Antibody Fv design against a putative nucleotidyltransferase from Actinomycetes

The target, a putative nucleotidyltransferase or possibly one domain of it, has the sequence: MTDEEIDSIVGRIVEVARPERVLMFGSYAKGRATVNSDLDLLVVMPTDAPALVRASEVEPYLGGWAVPVDLHFVTAEELEEYGREEHHFLHSVLRSGQTLYQRDRESGA

The starting Fv, with heavy (H:) and light (L:) residues numbered sequentially along each chain and prefixed to set them apart from the target's, is: VH: EVQLVQSGAEVKKPGASVKVSCKASGYDFTDFFMYWVRQAPGQGLEWIGEIWPFRRRANFNEKFKSRATLTVDTSTSTAYLELSSLRSEDTAVYYCARGLGLEYWGQGTLVTVSS VL: DIQMTQSPSSLSASVGDRVTITCKASQNIKNVLAWFQQKPGKAPKGLIRSSSILESGVPSRFSGSGSGTDFTLTISSLQPEDFATYYCQQFPGPEWTFGQGTKVEIK

The predicted pose of the binder on its target:
Amino acid sequence: MTDEEIDSIVGRIVEVARPERVLMFGSYAKGRATVNSDLDLLVVMPTDAPALVRASEVEPYLGGWAVPVDLHFVTAEELEEYGREEHHFLHSVLRSGQTLYQRDRESGA
Amino acid sequence: EVQLVQSGAEVKKPGASVKVSCKASGYDFTDFFMYWVRQAPGQGLEWIGEIWPFRRRANFNEKFKSRATLTVDTSTSTAYLELSSLRSEDTAVYYCARGLGLEYWGQGTLVTVSS
Amino acid sequence: DIQMTQSPSSLSASVGDRVTITCKASQNIKNVLAWFQQKPGKAPKGLIRSSSILESGVPSRFSGSGSGTDFTLTISSLQPEDFATYYCQQFPGPEWTFGQGTKVEIK
Repeated sequence: MTDEEIDSIVGRIVEVARPERVLMFGSYAKGRATVNSDLDLLVVMPTDAPALVRASEVEPYLGGWAVPVDLHFVTAEELEEYGREEHHFLHSVLRSGQTLYQRDRESGA
Repeated sequence: EVQLVQSGAEVKKPGASVKVSCKASGYDFTDFFMYWVRQAPGQGLEWIGEIWPFRRRANFNEKFKSRATLTVDTSTSTAYLELSSLRSEDTAVYYCARGLGLEYWGQGTLVTVSS
Repeated sequence: DIQMTQSPSSLSASVGDRVTITCKASQNIKNVLAWFQQKPGKAPKGLIRSSSILESGVPSRFSGSGSGTDFTLTISSLQPEDFATYYCQQFPGPEWTFGQGTKVEIK
């Protein structure tokens, strides 16, 4: 999967879900992706966002890409809280993940 | 409301270039793809490409990749399509469009290429 | 390249008729298919995304179905304002080919 394809996917997610941040993690973020690798994305929603936004609500807007996209949704509050816990999945994503989109808080007010 | 207002009609000679503008308003310009589509007289729709203003990343239909450039000016919320090495078959109405269901379209820009 | 083939290329129908338009993809595109409507002299308008999901403001007489390679747009009771050309396309996605279009004429 090319950088252009990844940017297209992230842009669709931004349009649908209106997140604060999108991070890529897993094999793609580490440069170790194979033909069988999923594209792993963490979608960080505003703290006050509806808790029920799910991958199925975003998927209709994603293209017919050959690589499966695996979406994980959290709130900014959950990321802050659990990202501090050394053994938590979210701590690992923050340490080793790559930010692909970040909302400009000053322009997003 | 969301509005897309395109630049006016153009008449060009073969071999020239044209640059069509699409000024957007009513939404957060950087967070939404802008799509470009054209339609020759009496013909169907043809995708040209897309640009995500946040990254300024453009993707193109292979047919146009060598001649088309998509850019944005975020300070004026304006997207641009430039098409070079024009031929008579490039005569068409050029549209910009935005949205998840492509529910917002510009009014179209007629580009006529004739000797 | 994925080719999108629509049929019929045109049809004539009366107000109240059920109209069915088909679109065939040359490869499996799952459910990633959109339908667009274009009235004469107007820009196109999105009708259906993901094969079967109506866009906001689209009348319920429009419906879409299908997955894989074979897709259908149905207008359950044709209205005078449905005189238009209809296009299918894998959208959003990496492919850029629209179907050829289906012109619906009202008798």

All structures and binding outcomes here are computed predictions, not measurements.

The first trial mutates S to L at position L:50, in CDR-L2, and is expected to enhance affinity. The serine only grazes P60, whereas the leucine lies against E57, P60 and Y61. A larger nonpolar side chain probably gives better cover to the proline and tyrosine rings. Elsewhere, the backbone of H:L100 gains a hydrogen bond to E15. This design becomes the current lead.

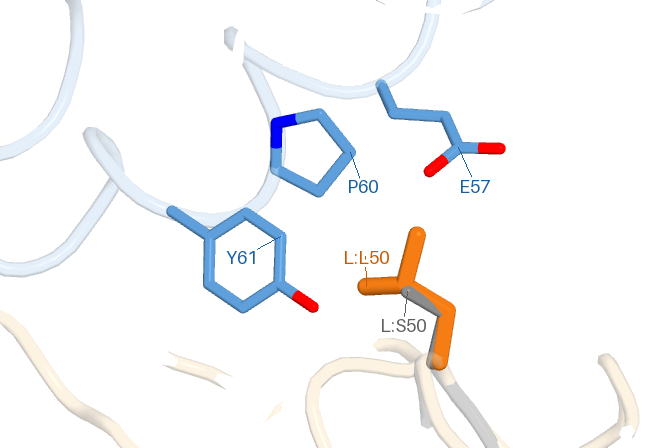
S to L at L:50 near target E57, P60 and Y61, with the old side chain in gray (overlaid on the new pose), the new one in orange and target residues in blue. Throughout, dashed lines are the polar contacts of just the one model drawn; the text counts only contacts that most of the models share.

Mutating L to F at position H:100, in CDR-H3, leaves predicted affinity about the same. Both side chains touch E15, V16 and Y61, but the phenylalanine lacks the leucine's contact with R12 and its backbone hydrogen bond to E15. L:R49 also loses a salt bridge to E57. The site seems to accept either hydrophobic residue, and the current lead keeps leucine.

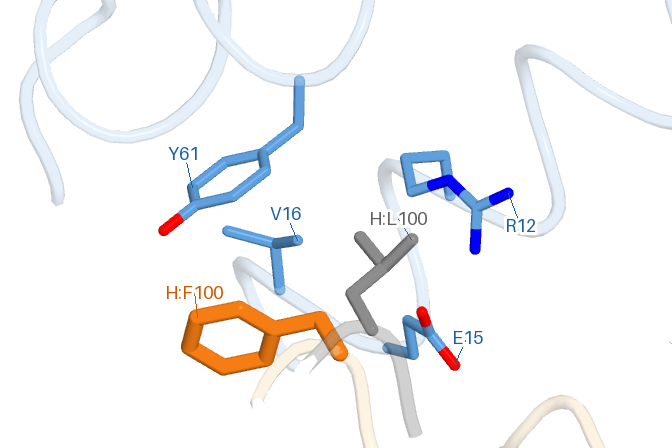
L to F at H:100, with target R12, E15, V16 and Y61.

W to F at position H:52, in CDR-H2, is expected to reduce affinity sharply. The tryptophan spreads across D7, V10, G11 and V14 on a target helix and reaches Y101 on a strand. Phenylalanine retains only G11 and V14, and H:Y35 loses its hydrogen bonds to R12 and E15. Glycine leaves an open patch on a helix surface, which the broad indole ring probably fills better. The mutation is dropped.

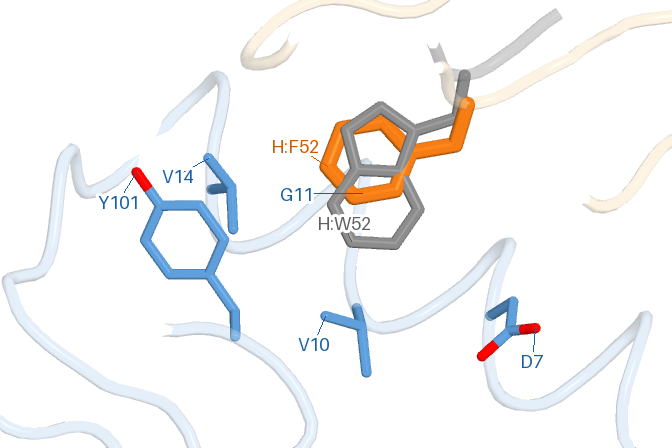
W to F at H:52, with target D7, V10, G11, V14 and Y101.

A large reduction in affinity is expected from D to Y at position H:31, in CDR-H1. The aspartate touches V14, hydrogen bonds to Y101 and forms salt bridges with the loop residues R18 and R103. Tyrosine contacts all of these and hydrogen bonds to R103 and the P19 backbone, but it cannot form salt bridges. Its bulk may also disturb its neighbors, since H:F32 loses R18 and both H:Y35 and H:L100 lose R12. The aspartate stays.

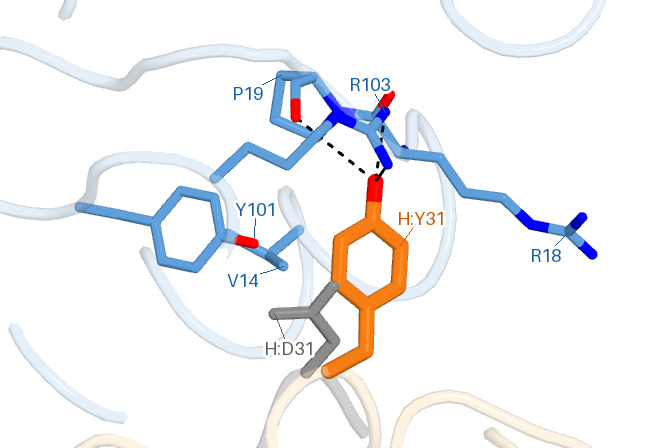
D to Y at H:31, with target V14, R18, P19, Y101 and R103.

The next trial, D to E at position H:31, is expected to reduce affinity. Glutamate preserves the salt bridges and the hydrogen bond to Y101 but gives up V14, while the links from H:Y35 to E15 and from L:R49 to E57 disappear. Charge alone is therefore not enough, and the short reach of aspartate may matter. The current lead is unchanged.

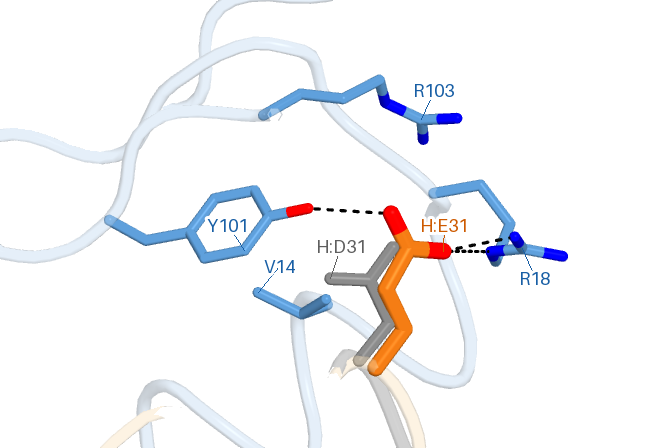
D to E at H:31, with target V14, R18, Y101 and R103.

Pairing L to F at position H:100 with P to Y at position L:92, in CDR-L3, lowers the expected affinity. H:F100 keeps most of the leucine's contacts but misses V16. Where the proline only brushes G64, the tyrosine rests against G63 and G64 and hydrogen bonds to the G63 backbone. R12 trades its contacts with H:F33, H:Y35 and H:E50 for hydrogen bonds to the CDR-L3 backbone. Because H:F100 alone makes little difference, the cost probably comes from the tyrosine or the combination. Neither mutation is kept.

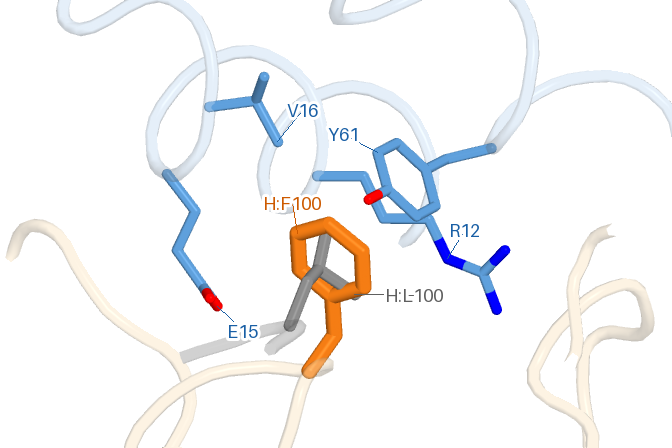
L to F at H:100, with target R12, E15, V16 and Y61.

Together, W to F at position H:52 and F to Y at position L:91, in CDR-L3, are expected to reduce affinity. H:F52 again loses D7, V10 and Y101, while either ring at L:91 sits against Y61. The decline is smaller than with H:F52 alone, which suggests that the tyrosine helps, although its own contacts do not show how. The pair is set aside.

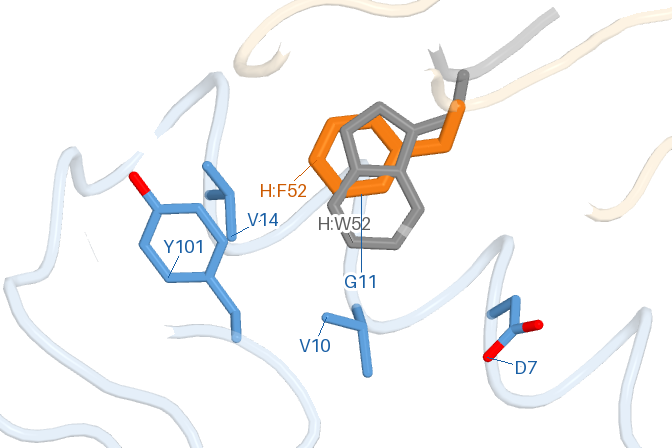
W to F at H:52, with target D7, V10, G11, V14 and Y101.

F to L at position H:32, in CDR-H1, combined with F to Y at position L:91, is expected to enhance affinity. The leucine keeps the phenylalanine's contacts with E15 and R18 and adds V14, a natural partner for a branched nonpolar side chain. L:Y91 stays against Y61. H:D31 loses V14 and its salt bridges to R18 and R103, so those bridges appear dispensable here. Neither mutation is tested alone, and the credit cannot be divided. Both enter the current lead.

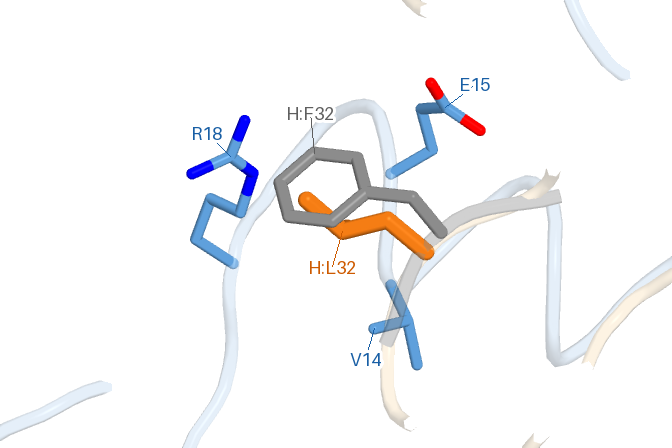
F to L at H:32, with target V14, E15 and R18.

Little change in affinity is expected from V to Q at position L:32, in CDR-L1. The valine's nonpolar contact with P60 gives way to a hydrogen bond to the P60 backbone, and L:R49 gains one to Y61. These polar gains may only repay the lost contact and the cost of displacing water. Valine remains in the current lead.

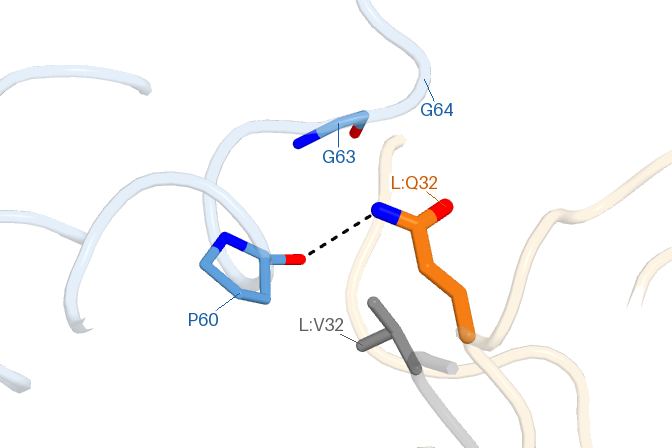
V to Q at L:32, with target P60, G63 and G64.

A trial with F to L at position H:33, in CDR-H1, and L to F at position H:100 is expected to reduce affinity. H:L33 touches G11 and R12, just as the phenylalanine does. H:F100 keeps E15, V16 and Y61 and adds a backbone hydrogen bond to E15. These contacts do not explain the decline, though the earlier tolerance of H:F100 points toward H:33. Both mutations are discarded.

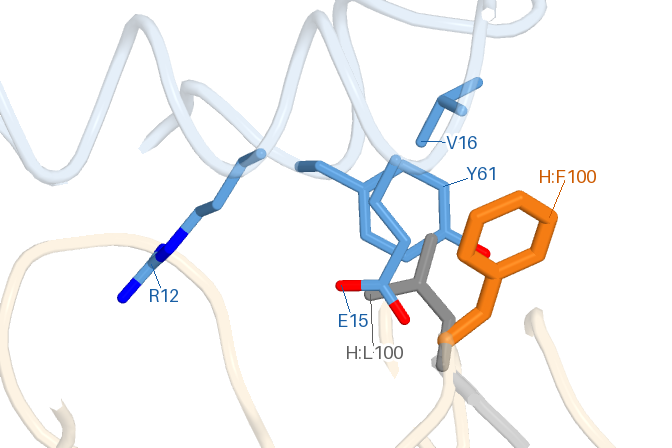
L to F at H:100, with target R12, E15, V16 and Y61.

Expected affinity falls with L to Y at position H:32 plus V to Q at position L:32. The tyrosine touches E15 and R18 but, like the original phenylalanine, misses V14. H:D31 regains V14 and its salt bridge to R18, while H:Y35 loses its hydrogen bond to E15. The glutamine again bonds to the P60 backbone and also touches G63. Since it is neutral alone, the ring at H:32 is the likelier cause. The current lead stands.

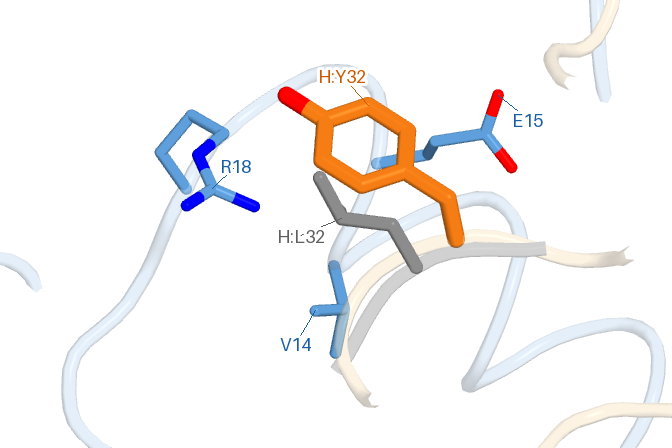
L to Y at H:32, with target V14, E15 and R18.

On its own, F to L at position H:33 is expected to reduce affinity, so it could account for the earlier result with H:F100. The partners remain G11 and R12, but nearby H:L32 loses R18 and H:Y35 loses E15. A flat ring may fit over the glycine and along the arginine better than a branched chain does. Phenylalanine is retained.

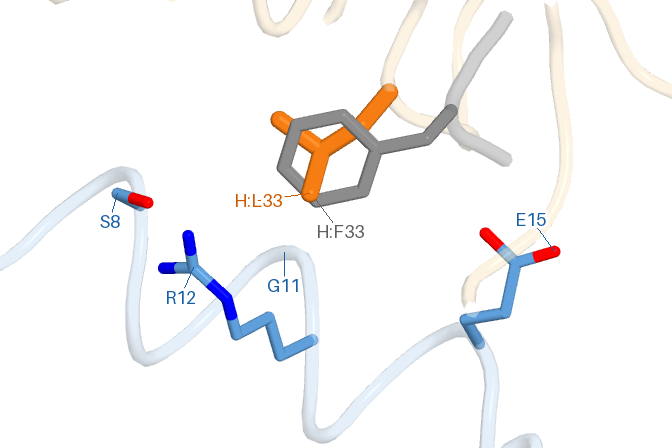
F to L at H:33, with target S8, G11, R12 and E15.

Repeated on the current lead, W to F at position H:52 brings a steep drop in expected affinity. The phenylalanine touches V10, G11 and V14 but loses the tryptophan's contacts with D7 and Y101, and H:L32 slips off V14. Again, the smaller ring seems unable to span helix and strand. The tryptophan stays.

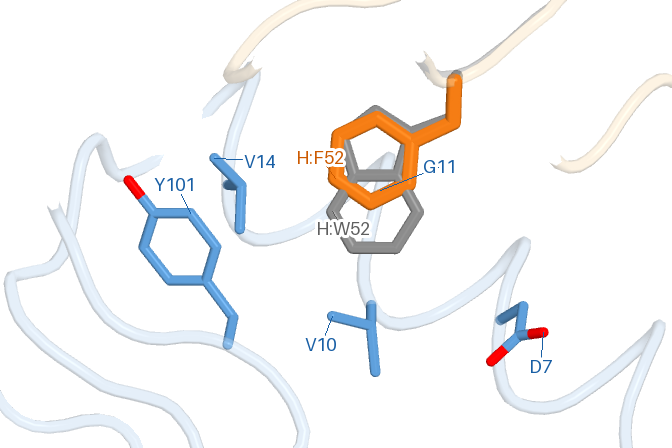
W to F at H:52, with target D7, V10, G11, V14 and Y101.

W to F at position H:52 alongside P to Y at position L:92 is expected to reduce affinity greatly. H:F52 holds only V10 and G11. L:Y92 exchanges the proline's contact with Y61 for G63 and G64, hydrogen bonding to the G63 backbone and, through its own backbone, to R12. H:L32 loses V14 and R18, and H:F33 loses R12. H:F52 alone gives a similarly large predicted loss, so the new bonds offer no evident rescue. Neither mutation is carried forward.

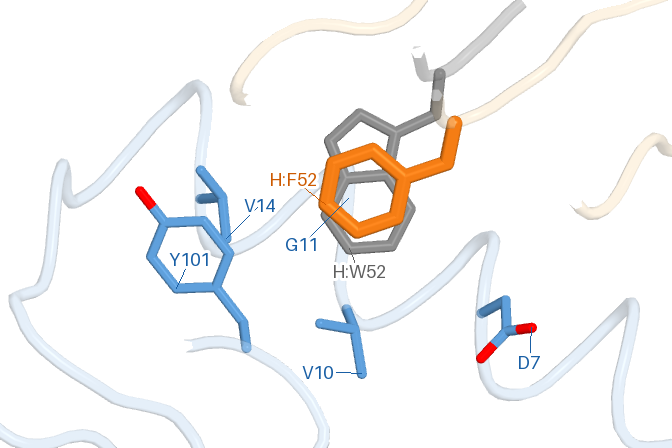
W to F at H:52, with target D7, V10, G11, V14 and Y101.

With F to Y at position H:33, affinity is expected to stay about level. The ring remains on G11 and R12, and the residue gains hydrogen bonds to the S8 backbone and, through its own backbone, to E15. H:Y35 meanwhile loses its bond to E15. This fits the idea that the ring matters more than the hydroxyl. The current lead is unchanged.

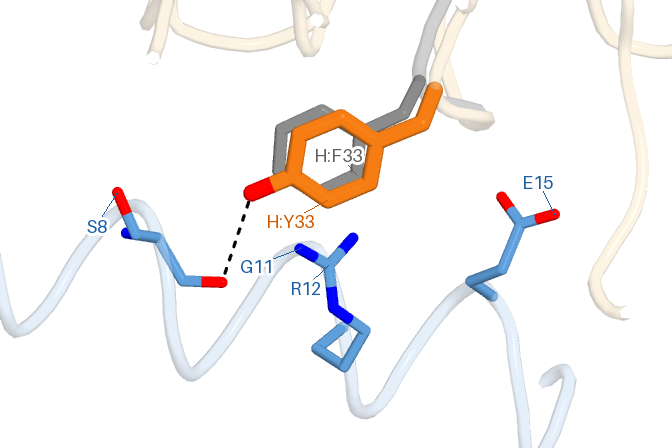
F to Y at H:33, with target S8, G11, R12 and E15.

The best design overall carries S to L at position L:50, F to L at position H:32 and F to Y at position L:91. Its interface is modelled with confidence, and it is expected to have much higher affinity than the starting Fv.

Its sequence is: VH: EVQLVQSGAEVKKPGASVKVSCKASGYDFTDLFMYWVRQAPGQGLEWIGEIWPFRRRANFNEKFKSRATLTVDTSTSTAYLELSSLRSEDTAVYYCARGLGLEYWGQGTLVTVSS VL: DIQMTQSPSSLSASVGDRVTITCKASQNIKNVLAWFQQKPGKAPKGLIRLSSILESGVPSRFSGSGSGTDFTLTISSLQPEDFATYYCQQYPGPEWTFGQGTKVEIK

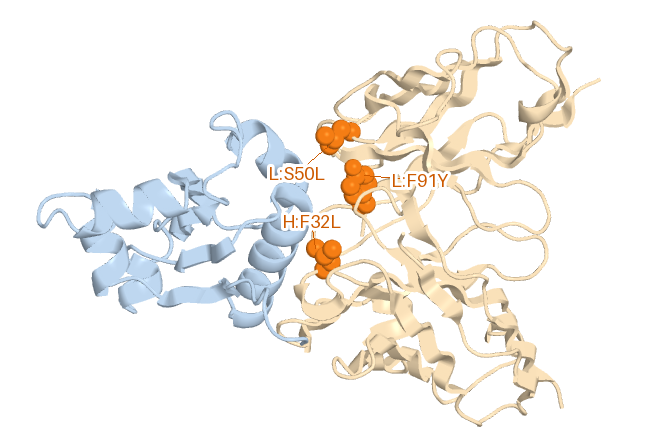
The whole final complex, with the target in pale blue, the binder in pale orange and side chains that differ from the start as orange spheres.

Against this target, the predictions favor close-fitting cover of the helix running from E4 to V16. That means tryptophan at H:52 to reach from D7 and G11 to Y101, an aromatic ring at H:33 over G11 and R12, and a short aspartate at H:31 beside Y101. Leucine at H:32, against V14, is favored together with tyrosine at L:91. Polar contacts surround this core, though they are not tested directly: H:R55 and H:R57 meet the acidic D7 and E4, H:E50 pairs with R12, H:R98 pairs with E15, and H:Y35 bonds to R12 and E15.

Around Y61, the predictions favor hydrophobic contact from leucine at L:50, alongside L:Y91, L:P92 and either leucine or phenylalanine at H:100. They argue against a smaller ring at H:52, leucine at H:33, and glutamate or tyrosine at H:31, and less directly against tyrosine at H:32 or L:92. Extra hydrogen bonds from L:32 or H:33 bring no clear predicted gain, so side-chain shape appears to be the better guide on this surface.